User: What chemical problem does this site pose for a binder?

Expert: The site, on a DUF892 family protein from Paenimyroides viscosum, is a helical surface crowded with aspartates and glutamates, with a few hydrophobic and basic residues among them. A binder has to cover carboxylates that water already solvates well, and make up for the water it displaces.

User: Here are the sequences, each numbered sequentially rather than by an antibody scheme.

Target: MEKNNSHSELEKFFLDALQDIYYAEGKIEESLAKIKQKATSEELQEAIEDHELVTKKQILRLEKVFKLLGEEAKKKKCDAIDGILKEVDEMVKSTKDGSMTRDVAIIIGSQKVEHYEIATYGGLVQIAITLGHEKVADLLETTLDEEEETDYLLTEIAEEHVNFEAAEE

Starting nanobody: EVQLVESGGGLVQPGGSLRLSCAASGFISISRAMSWVRQAPGKGLEWVSYINGRRGSTNYADSVKGRFTISRDNSKNTLYLQMNSLRAEDTASYYCARGMDASGLYGVWGQGTLVTVSS

Co-folded model of the target and the binder:
Amino acid sequence: MEKNNSHSELEKFFLDALQDIYYAEGKIEESLAKIKQKATSEELQEAIEDHELVTKKQILRLEKVFKLLGEEAKKKKCDAIDGILKEVDEMVKSTKDGSMTRDVAIIIGSQKVEHYEIATYGGLVQIAITLGHEKVADLLETTLDEEEETDYLLTEIAEEHVNFEAAEE
Amino acid sequence: EVQLVESGGGLVQPGGSLRLSCAASGFISISRAMSWVRQAPGKGLEWVSYINGRRGSTNYADSVKGRFTISRDNSKNTLYLQMNSLRAEDTASYYCARGMDASGLYGVWGQGTLVTVSS
Repeated sequence: MEKNNSHSELEKFFLDALQDIYYAEGKIEESLAKIKQKATSEELQEAIEDHELVTKKQILRLEKVFKLLGEEAKKKKCDAIDGILKEVDEMVKSTKDGSMTRDVAIIIGSQKVEHYEIATYGGLVQIAITLGHEKVADLLETTLDEEEETDYLLTEIAEEHVNFEAAEE
Repeated sequence: EVQLVESGGGLVQPGGSLRLSCAASGFISISRAMSWVRQAPGKGLEWVSYINGRRGSTNYADSVKGRFTISRDNSKNTLYLQMNSLRAEDTASYYCARGMDASGLYGVWGQGTLVTVSS
């Protein structure tokens, strides 16, 4: 592929969006480390611990994406994730320590984060394909698949017992 | 208890085809992300393919891309691996597992199904 030093508006947007989600992944990792200590149910604790490890891999995967693009792995402040995580913190703190209602709050908060990521990575995969960055698109799609699986798992944990147990509190 | 049962392995000549099945039962659902992994004699585990739980998107190891196809039938709770253009290096025990890579979080594997590709 011939290297073109003229960047399209879409290429600039793509790079900006990658820098945004790179910042977001770092903030999400920090949040998962805190929230895993607050979960009551063993299934939820395990899911959060596993997703913390997956998120660490996703941060490294983004750094590989920047390297493949020949770009610096630079973070750009993401107001959306900062706001989502702030509200997740507040919602969790409003619940009783050790309660299943706290687990409900953690699941809802975590799924809001997952759907932010699903929307973001879904868009970025398509942009990468359009721009001809096929290896980058494959890496981003791996992350999208991981976020969708986490979202699915959180729904199962909620439906199987956490919500029912919380309703009896 | 074993809740994943692989079948369909056997002896096949190079260039041949096999279809592996993985029947899930009990609390195991193939609607979540599922993988095929394999272990050649004397070697470690090698991830082969996965299928995403939500979108059903698929991914393959470079060594099998274009030759193998992962699929599932939710109504039968069964995962499949169609293996075409088989090569001697595909000789292995094949396992299905919950998850997206060989280091998967679930340790529940069936006994596997042996595929031998030999002249």

Where does the nanobody sit?

Expert: Its CDR1 and CDR2 loops, with part of CDR3, lie along the target helix bearing Glu141 through Glu156. All structures and binding changes here are a model's predictions, not experimental observations.

User: Every mutation is in the nanobody, and each step is compared with the current lead. What comes of alanine 33 to glycine, serine 57 to arginine, methionine 100 to phenylalanine and serine 103 to valine?

Expert: On the target, Ala33 touches Glu149, Ser57 hydrogen-bonds to Asp145, Met100 lies against Asp145 and Glu146, and Ser103 grazes Lys57. The variant ranks better and becomes the current lead. In a shifted pose, Arg57 forms salt bridges with the target's Asp138, Glu141 and Asp145 and a hydrogen bond with Thr142, which Phe100 also reaches. Gly33 keeps a backbone hydrogen bond, and Val103 makes no lasting contact. A long cation plausibly suits this acidic cluster, though no mutation is tested alone.

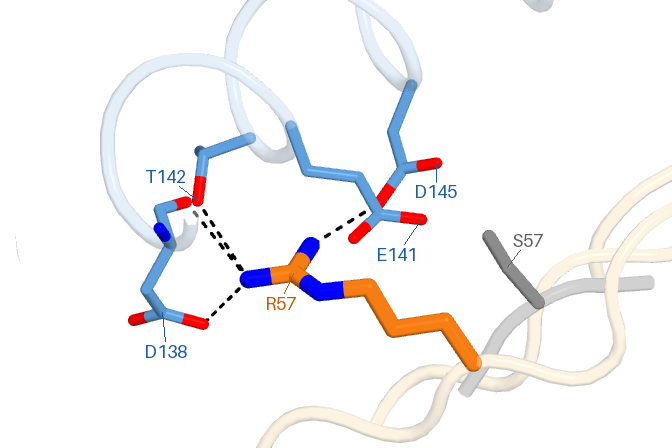
Serine 57 to arginine near target Asp138, Glu141, Thr142 and Asp145, with the old side chain gray, the new one orange and target residues blue. In every panel, a dashed line is a polar contact in that particular model; only those that persist from model to model count as bonds in the text.

User: And arginine 55 to phenylalanine with tyrosine 106 to aspartate?

Expert: Arg55 in CDR2 pairs with the target's Glu141, Asp145 and Glu148, while Tyr106 in CDR3 touches its Leu153 and Glu156. Predicted binding is reduced. The nanobody sits differently, with Phe55 on target Ile129 and Asp106 paired with target Lys57. These contacts apparently cannot replace the lost ones.

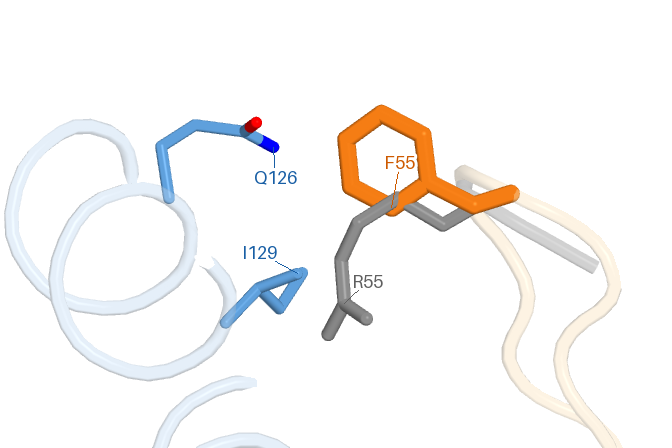
Arginine 55 to phenylalanine near target Gln126 and Ile129, with the old binder laid onto the new pose.

User: What about asparagine 52 to isoleucine and arginine 54 to serine?

Expert: In CDR2, Asn52 hydrogen-bonds to the target's Asp145 and Glu148, and Arg54 pairs with Glu148. This ranks far worse, and the model cannot place it reliably. Those carboxylates are probably left short of partners.

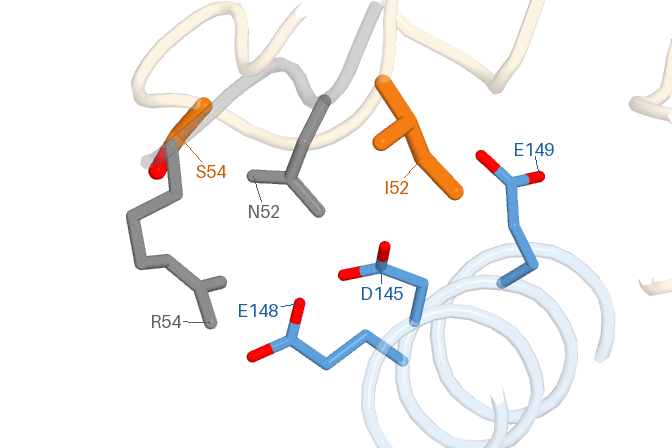
Asparagine 52 to isoleucine and arginine 54 to serine near target Asp145, Glu148 and Glu149.

User: Take serine 31 to aspartate, arginine 32 to tyrosine, asparagine 52 to glycine and arginine 57 to serine.

Expert: In CDR1, Ser31 brushes the target's Tyr152, and Arg32 rests on it while pairing with Glu149 and Glu156. Asn52 and Arg57 engage the acids around target Asp145. Predicted binding is greatly reduced, and the pose is uncertain. Removing cations while adding an anion likely works against so acidic a surface.

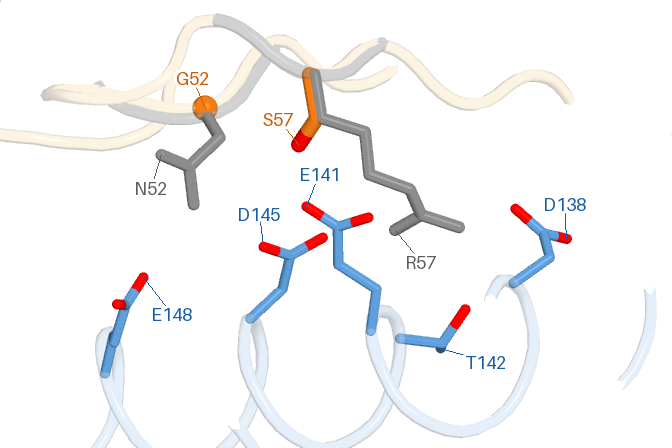
Arginine 57 to serine and asparagine 52 to glycine, laid onto the earlier pose near target Asp138, Glu141, Asp145 and Glu148.

User: How do arginine 32 to proline and tyrosine 50 to aspartate fare?

Expert: Arg32 spans the target's Glu149 and Glu156. Tyr50, in CDR2, covers target Asp145 and hydrogen-bonds to Glu149. The variant is predicted to bind far worse, with no dependable placement. Proline may distort CDR1, and the new aspartate would face like charges.

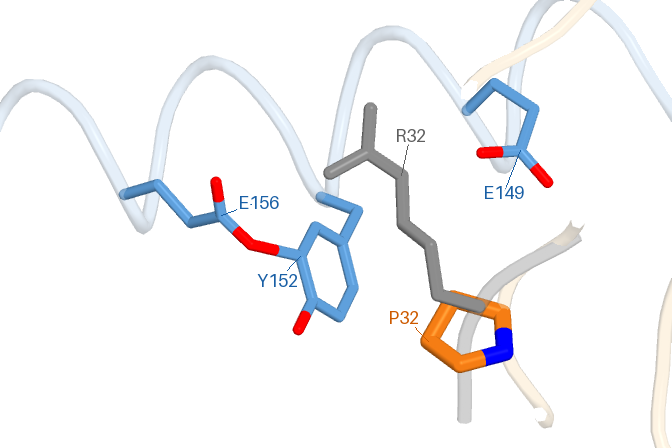
Arginine 32 to proline, laid onto the earlier pose near target Glu149, Tyr152 and Glu156.

User: What happens with arginine 32 to isoleucine and arginine 57 to asparagine?

Expert: These arginines form salt bridges at opposite ends of the target's acidic stretch. The pair ranks worse and yields no trustworthy pose. Neutral side chains, even polar ones, presumably cannot stand in for both charges.

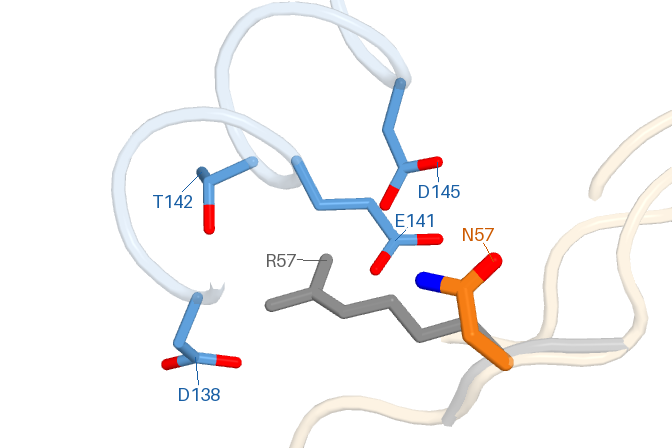
Arginine 57 to asparagine, laid onto the earlier pose near target Asp138, Glu141, Thr142 and Asp145.

User: And serine 31 to asparagine with glycine 107 to arginine?

Expert: Ser31 only skims the target's Tyr152, and Gly107 in CDR3 has no stable contact. Predicted binding is improved, so both mutations join the current lead. Arg107 lies on target Leu153 and pairs with Glu43, Glu156 and Glu160, while Asn31 holds nothing steadily. Reaching further acids is the likely gain, although the arginine is not tested alone.

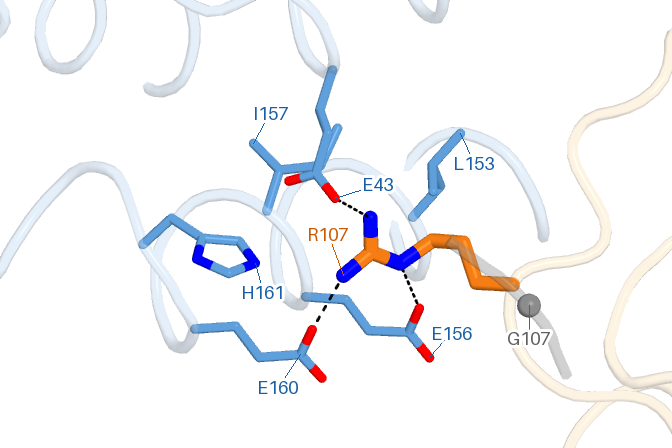
Glycine 107 to arginine near target Glu43, Leu153, Glu156 and Glu160.

User: What about tyrosine 50 to histidine and arginine 107 to glycine?

Expert: Tyr50 contacts the target's Asp145 and Glu149, and Arg107 makes the salt bridges just described. The variant ranks far worse. His50 touches target Glu149 without the hydrogen bond, and Gly107 reaches nothing. This fits a useful role for Arg107, but the lost tyrosine may matter too.

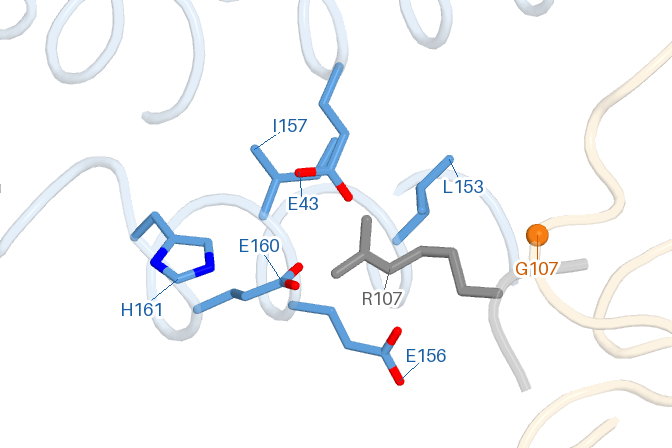
Arginine 107 to glycine near target Glu43, Leu153, Glu156 and Glu160.

User: How about glycine 33 to aspartate and leucine 105 to arginine?

Expert: Gly33's backbone hydrogen-bonds to the target's Glu149, and Leu105 in CDR3 leans on the target's Asp50. This is predicted to bind worse. Arg105 gains a salt bridge to that aspartate, but Asp33 sits close to target Glu149, which Tyr50 releases. Repulsion probably outweighs the new pairing.

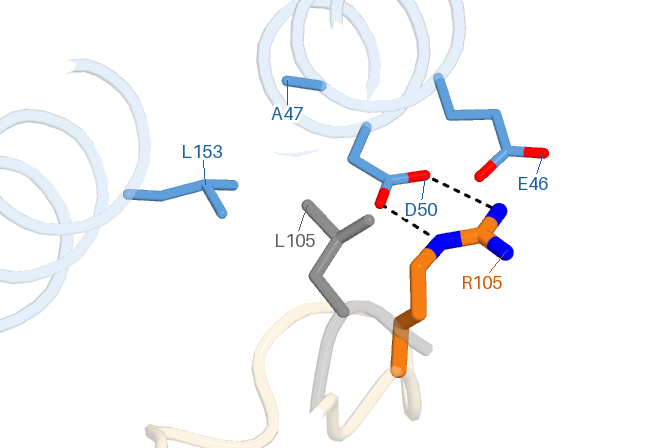
Leucine 105 to arginine near target Glu46, Asp50 and Leu153.

User: And glycine 33 to alanine with asparagine 52 to leucine?

Expert: Gly33 hydrogen-bonds to the target's Glu149, and Asn52 to its Asp145 and Glu148. Predicted binding is reduced. Ala33 keeps the backbone bond, but Leu52 merely presses on target Asp145 and Glu149, and Tyr50 loses its contacts. Covering carboxylates with a side chain that cannot hydrogen-bond is likely costly.

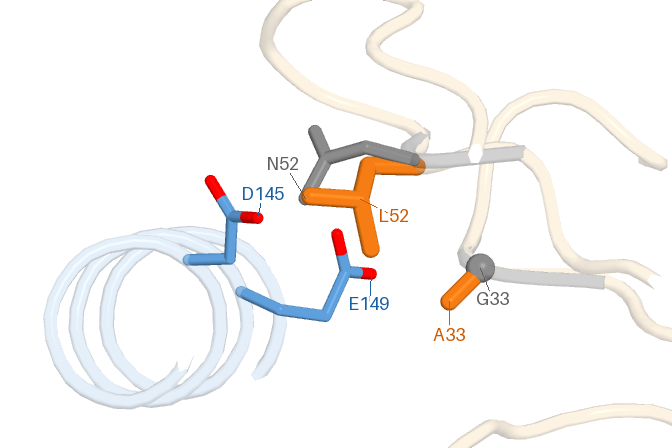
Asparagine 52 to leucine and glycine 33 to alanine near target Asp145 and Glu149, with the old binder laid onto the new pose.

User: What do arginine 54 to proline and phenylalanine 100 to methionine do?

Expert: Arg54 now just grazes the target's Tyr152, while Phe100 in CDR3 covers its Thr142, Asp145, Glu146 and Glu149. They rank worse. The pose moves, and Pro54 settles on target Glu148, Glu149 and Tyr152. Met100 retains only target Asp145 and Glu149, and Asn52 loses its bond to Asp145. The broad ring may fit better, or proline may disturb CDR2.

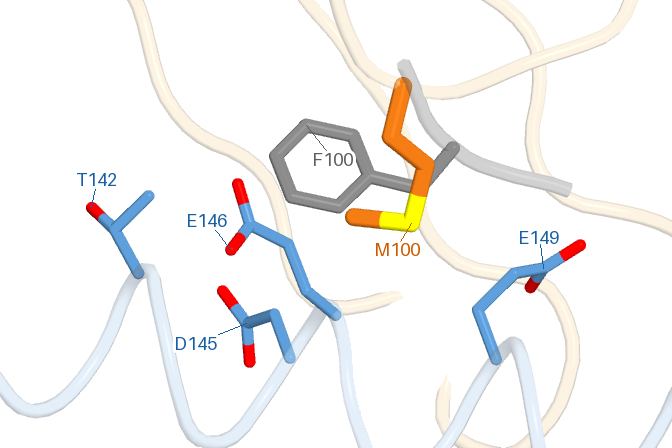
Phenylalanine 100 to methionine near target Thr142, Asp145, Glu146 and Glu149.

User: Consider tyrosine 50 to leucine, arginine 57 to proline, arginine 98 to leucine and phenylalanine 100 to leucine.

Expert: Tyr50, Arg57 and Phe100 surround the target's Asp145, and Arg98 in CDR3 pairs with its Glu156. Predicted binding is sharply reduced, and no convincing complex emerges. Charges and rings vanish together, so the cause cannot be singled out.

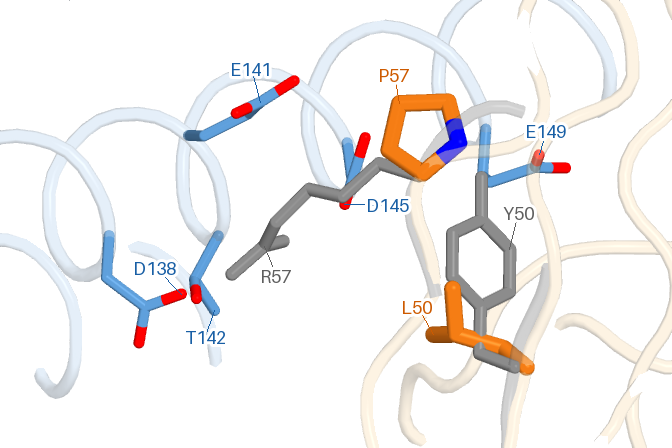
Arginine 57 to proline and tyrosine 50 to leucine, laid onto the earlier pose near target Asp138, Glu141, Asp145 and Glu149.

User: What about arginine 54 to histidine and alanine 102 to serine?

Expert: Arg54 brushes the target's Tyr152, and Ala102 in CDR3 has no persistent contact. This ranks far better and becomes the current lead. Ser102 hydrogen-bonds to target Arg61 and Glu146, while His54 remains at the fringe. Phe100 and Val103 gain target Val54, although Gly33 and Tyr50 lose their bonds to Glu149. A hydroxyl can both donate and accept hydrogen bonds, so it may tie CDR3 to both helices, but histidine's share is unknown.

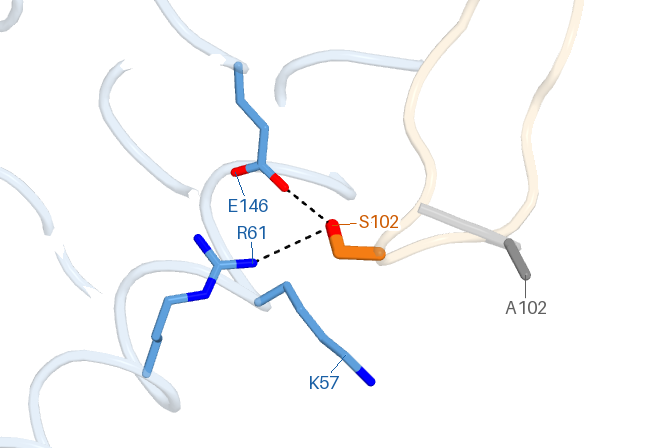
Alanine 102 to serine near target Lys57, Arg61 and Glu146, with the old binder laid onto the new pose.

User: And asparagine 59 to serine with leucine 105 to phenylalanine?

Expert: Asn59 in CDR2 skims the target's Asp138, and Leu105 rests on the target's Asp50. The variant is predicted to bind much worse. Ser59 holds nothing, and Phe105 moves to target Leu153. As the pose shifts, Arg32 loses target Glu149 and Phe100 loses target Val54. The larger ring may push CDR3 out of place.

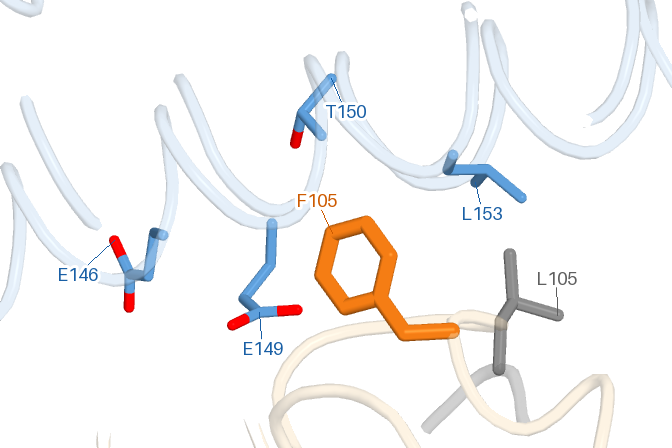
Leucine 105 to phenylalanine near target Glu149, Thr150 and Leu153, with the old binder laid onto the new pose.

User: Take tyrosine 50 to leucine, asparagine 52 to glycine, asparagine 59 to tyrosine and valine 103 to tyrosine.

Expert: On the target, Tyr50 and Asn52 meet Asp145, Asn59 grazes Asp138, and Val103 touches Val54. The set ranks far worse, and its placement is unreliable. Lost hydrogen bonds and added bulk are both plausible causes.

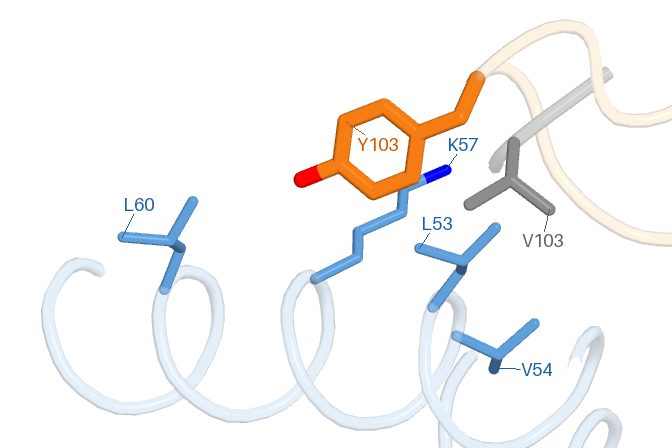
Valine 103 to tyrosine near target Leu53, Val54, Lys57 and Leu60.

User: How do arginine 32 to asparagine and arginine 107 to lysine fare?

Expert: Arg32 pairs with the target's Glu149 and Glu156, and Arg107 now pairs with the target's Glu46 and Asp50. Predicted binding is reduced. Lys107 preserves its salt bridges but packs less, while Asn32 keeps only target Tyr152. Arg98 takes over the abandoned glutamates, apparently without fully compensating.

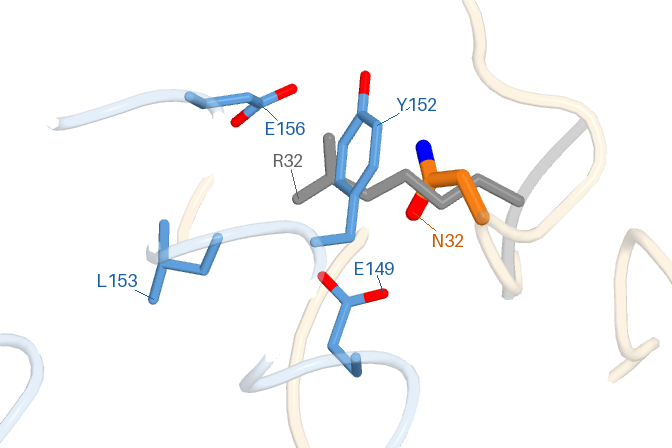
Arginine 32 to asparagine near target Glu149, Tyr152 and Glu156.

User: And arginine 57 to lysine, serine 102 to glutamate, valine 103 to isoleucine and arginine 107 to serine?

Expert: Arg57 and Arg107 each hold a cluster of target acids, Ser102 links the target's Arg61 and Glu146, and Val103 meets its Val54. The variant ranks far worse, without a credible pose. Glu102 could repel target Glu146, and Ser107 gives up a charge, so the lysine and isoleucine cannot be judged separately.

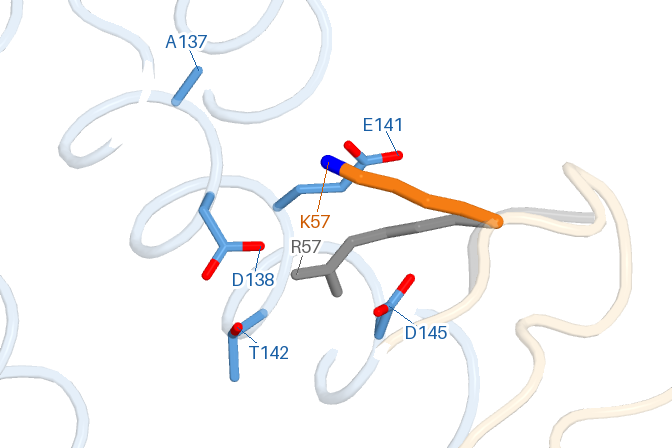
Arginine 57 to lysine, laid onto the earlier pose near target Asp138, Glu141, Thr142 and Asp145.

User: Which design is best overall?

Expert: The current lead, which carries Asn31, Gly33, His54, Arg57, Phe100, Ser102, Val103 and Arg107. It ranks far better than the start, and its interface is confidently predicted.

Final nanobody: EVQLVESGGGLVQPGGSLRLSCAASGFISINRGMSWVRQAPGKGLEWVSYINGHRGRTNYADSVKGRFTISRDNSKNTLYLQMNSLRAEDTASYYCARGFDSVGLYRVWGQGTLVTVSS

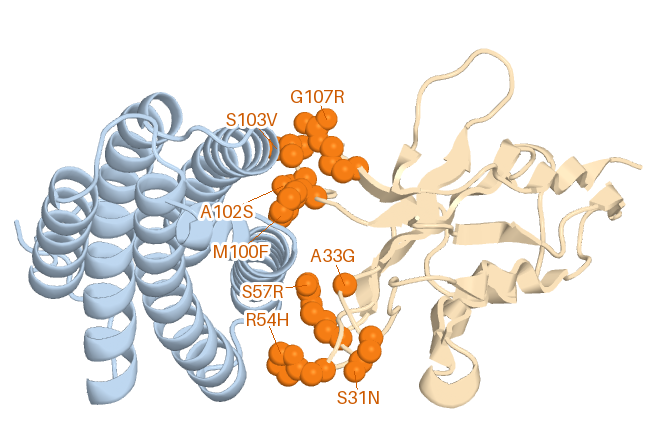
The final complex, with the target pale blue, the binder pale orange and side chains that differ from the start as orange spheres.

User: So what does this target want from a binder?

Expert: The predictions favor arginines at nanobody positions 32, 55, 57 and 107, spread across the target's acids from Asp138 to Glu156 and at Glu46 and Asp50. Between them, they favor a hydrogen-bonding asparagine at 52, aromatic rings at 50 and 100, and a small hydroxyl at 102 linking the target's Arg61 and Glu146. Modest aliphatic side chains at 103 and 105 complete the fit against target Val54 and Asp50.

They disfavor acidic residues facing the target's carboxylates, nonpolar replacements for those carboxylates' partners, prolines in the contacting loops and large rings at 103 or 105. Positive charge is not needed everywhere, since the best design gives up Arg54. Because mutations always come in groups, each of these preferences remains an inference.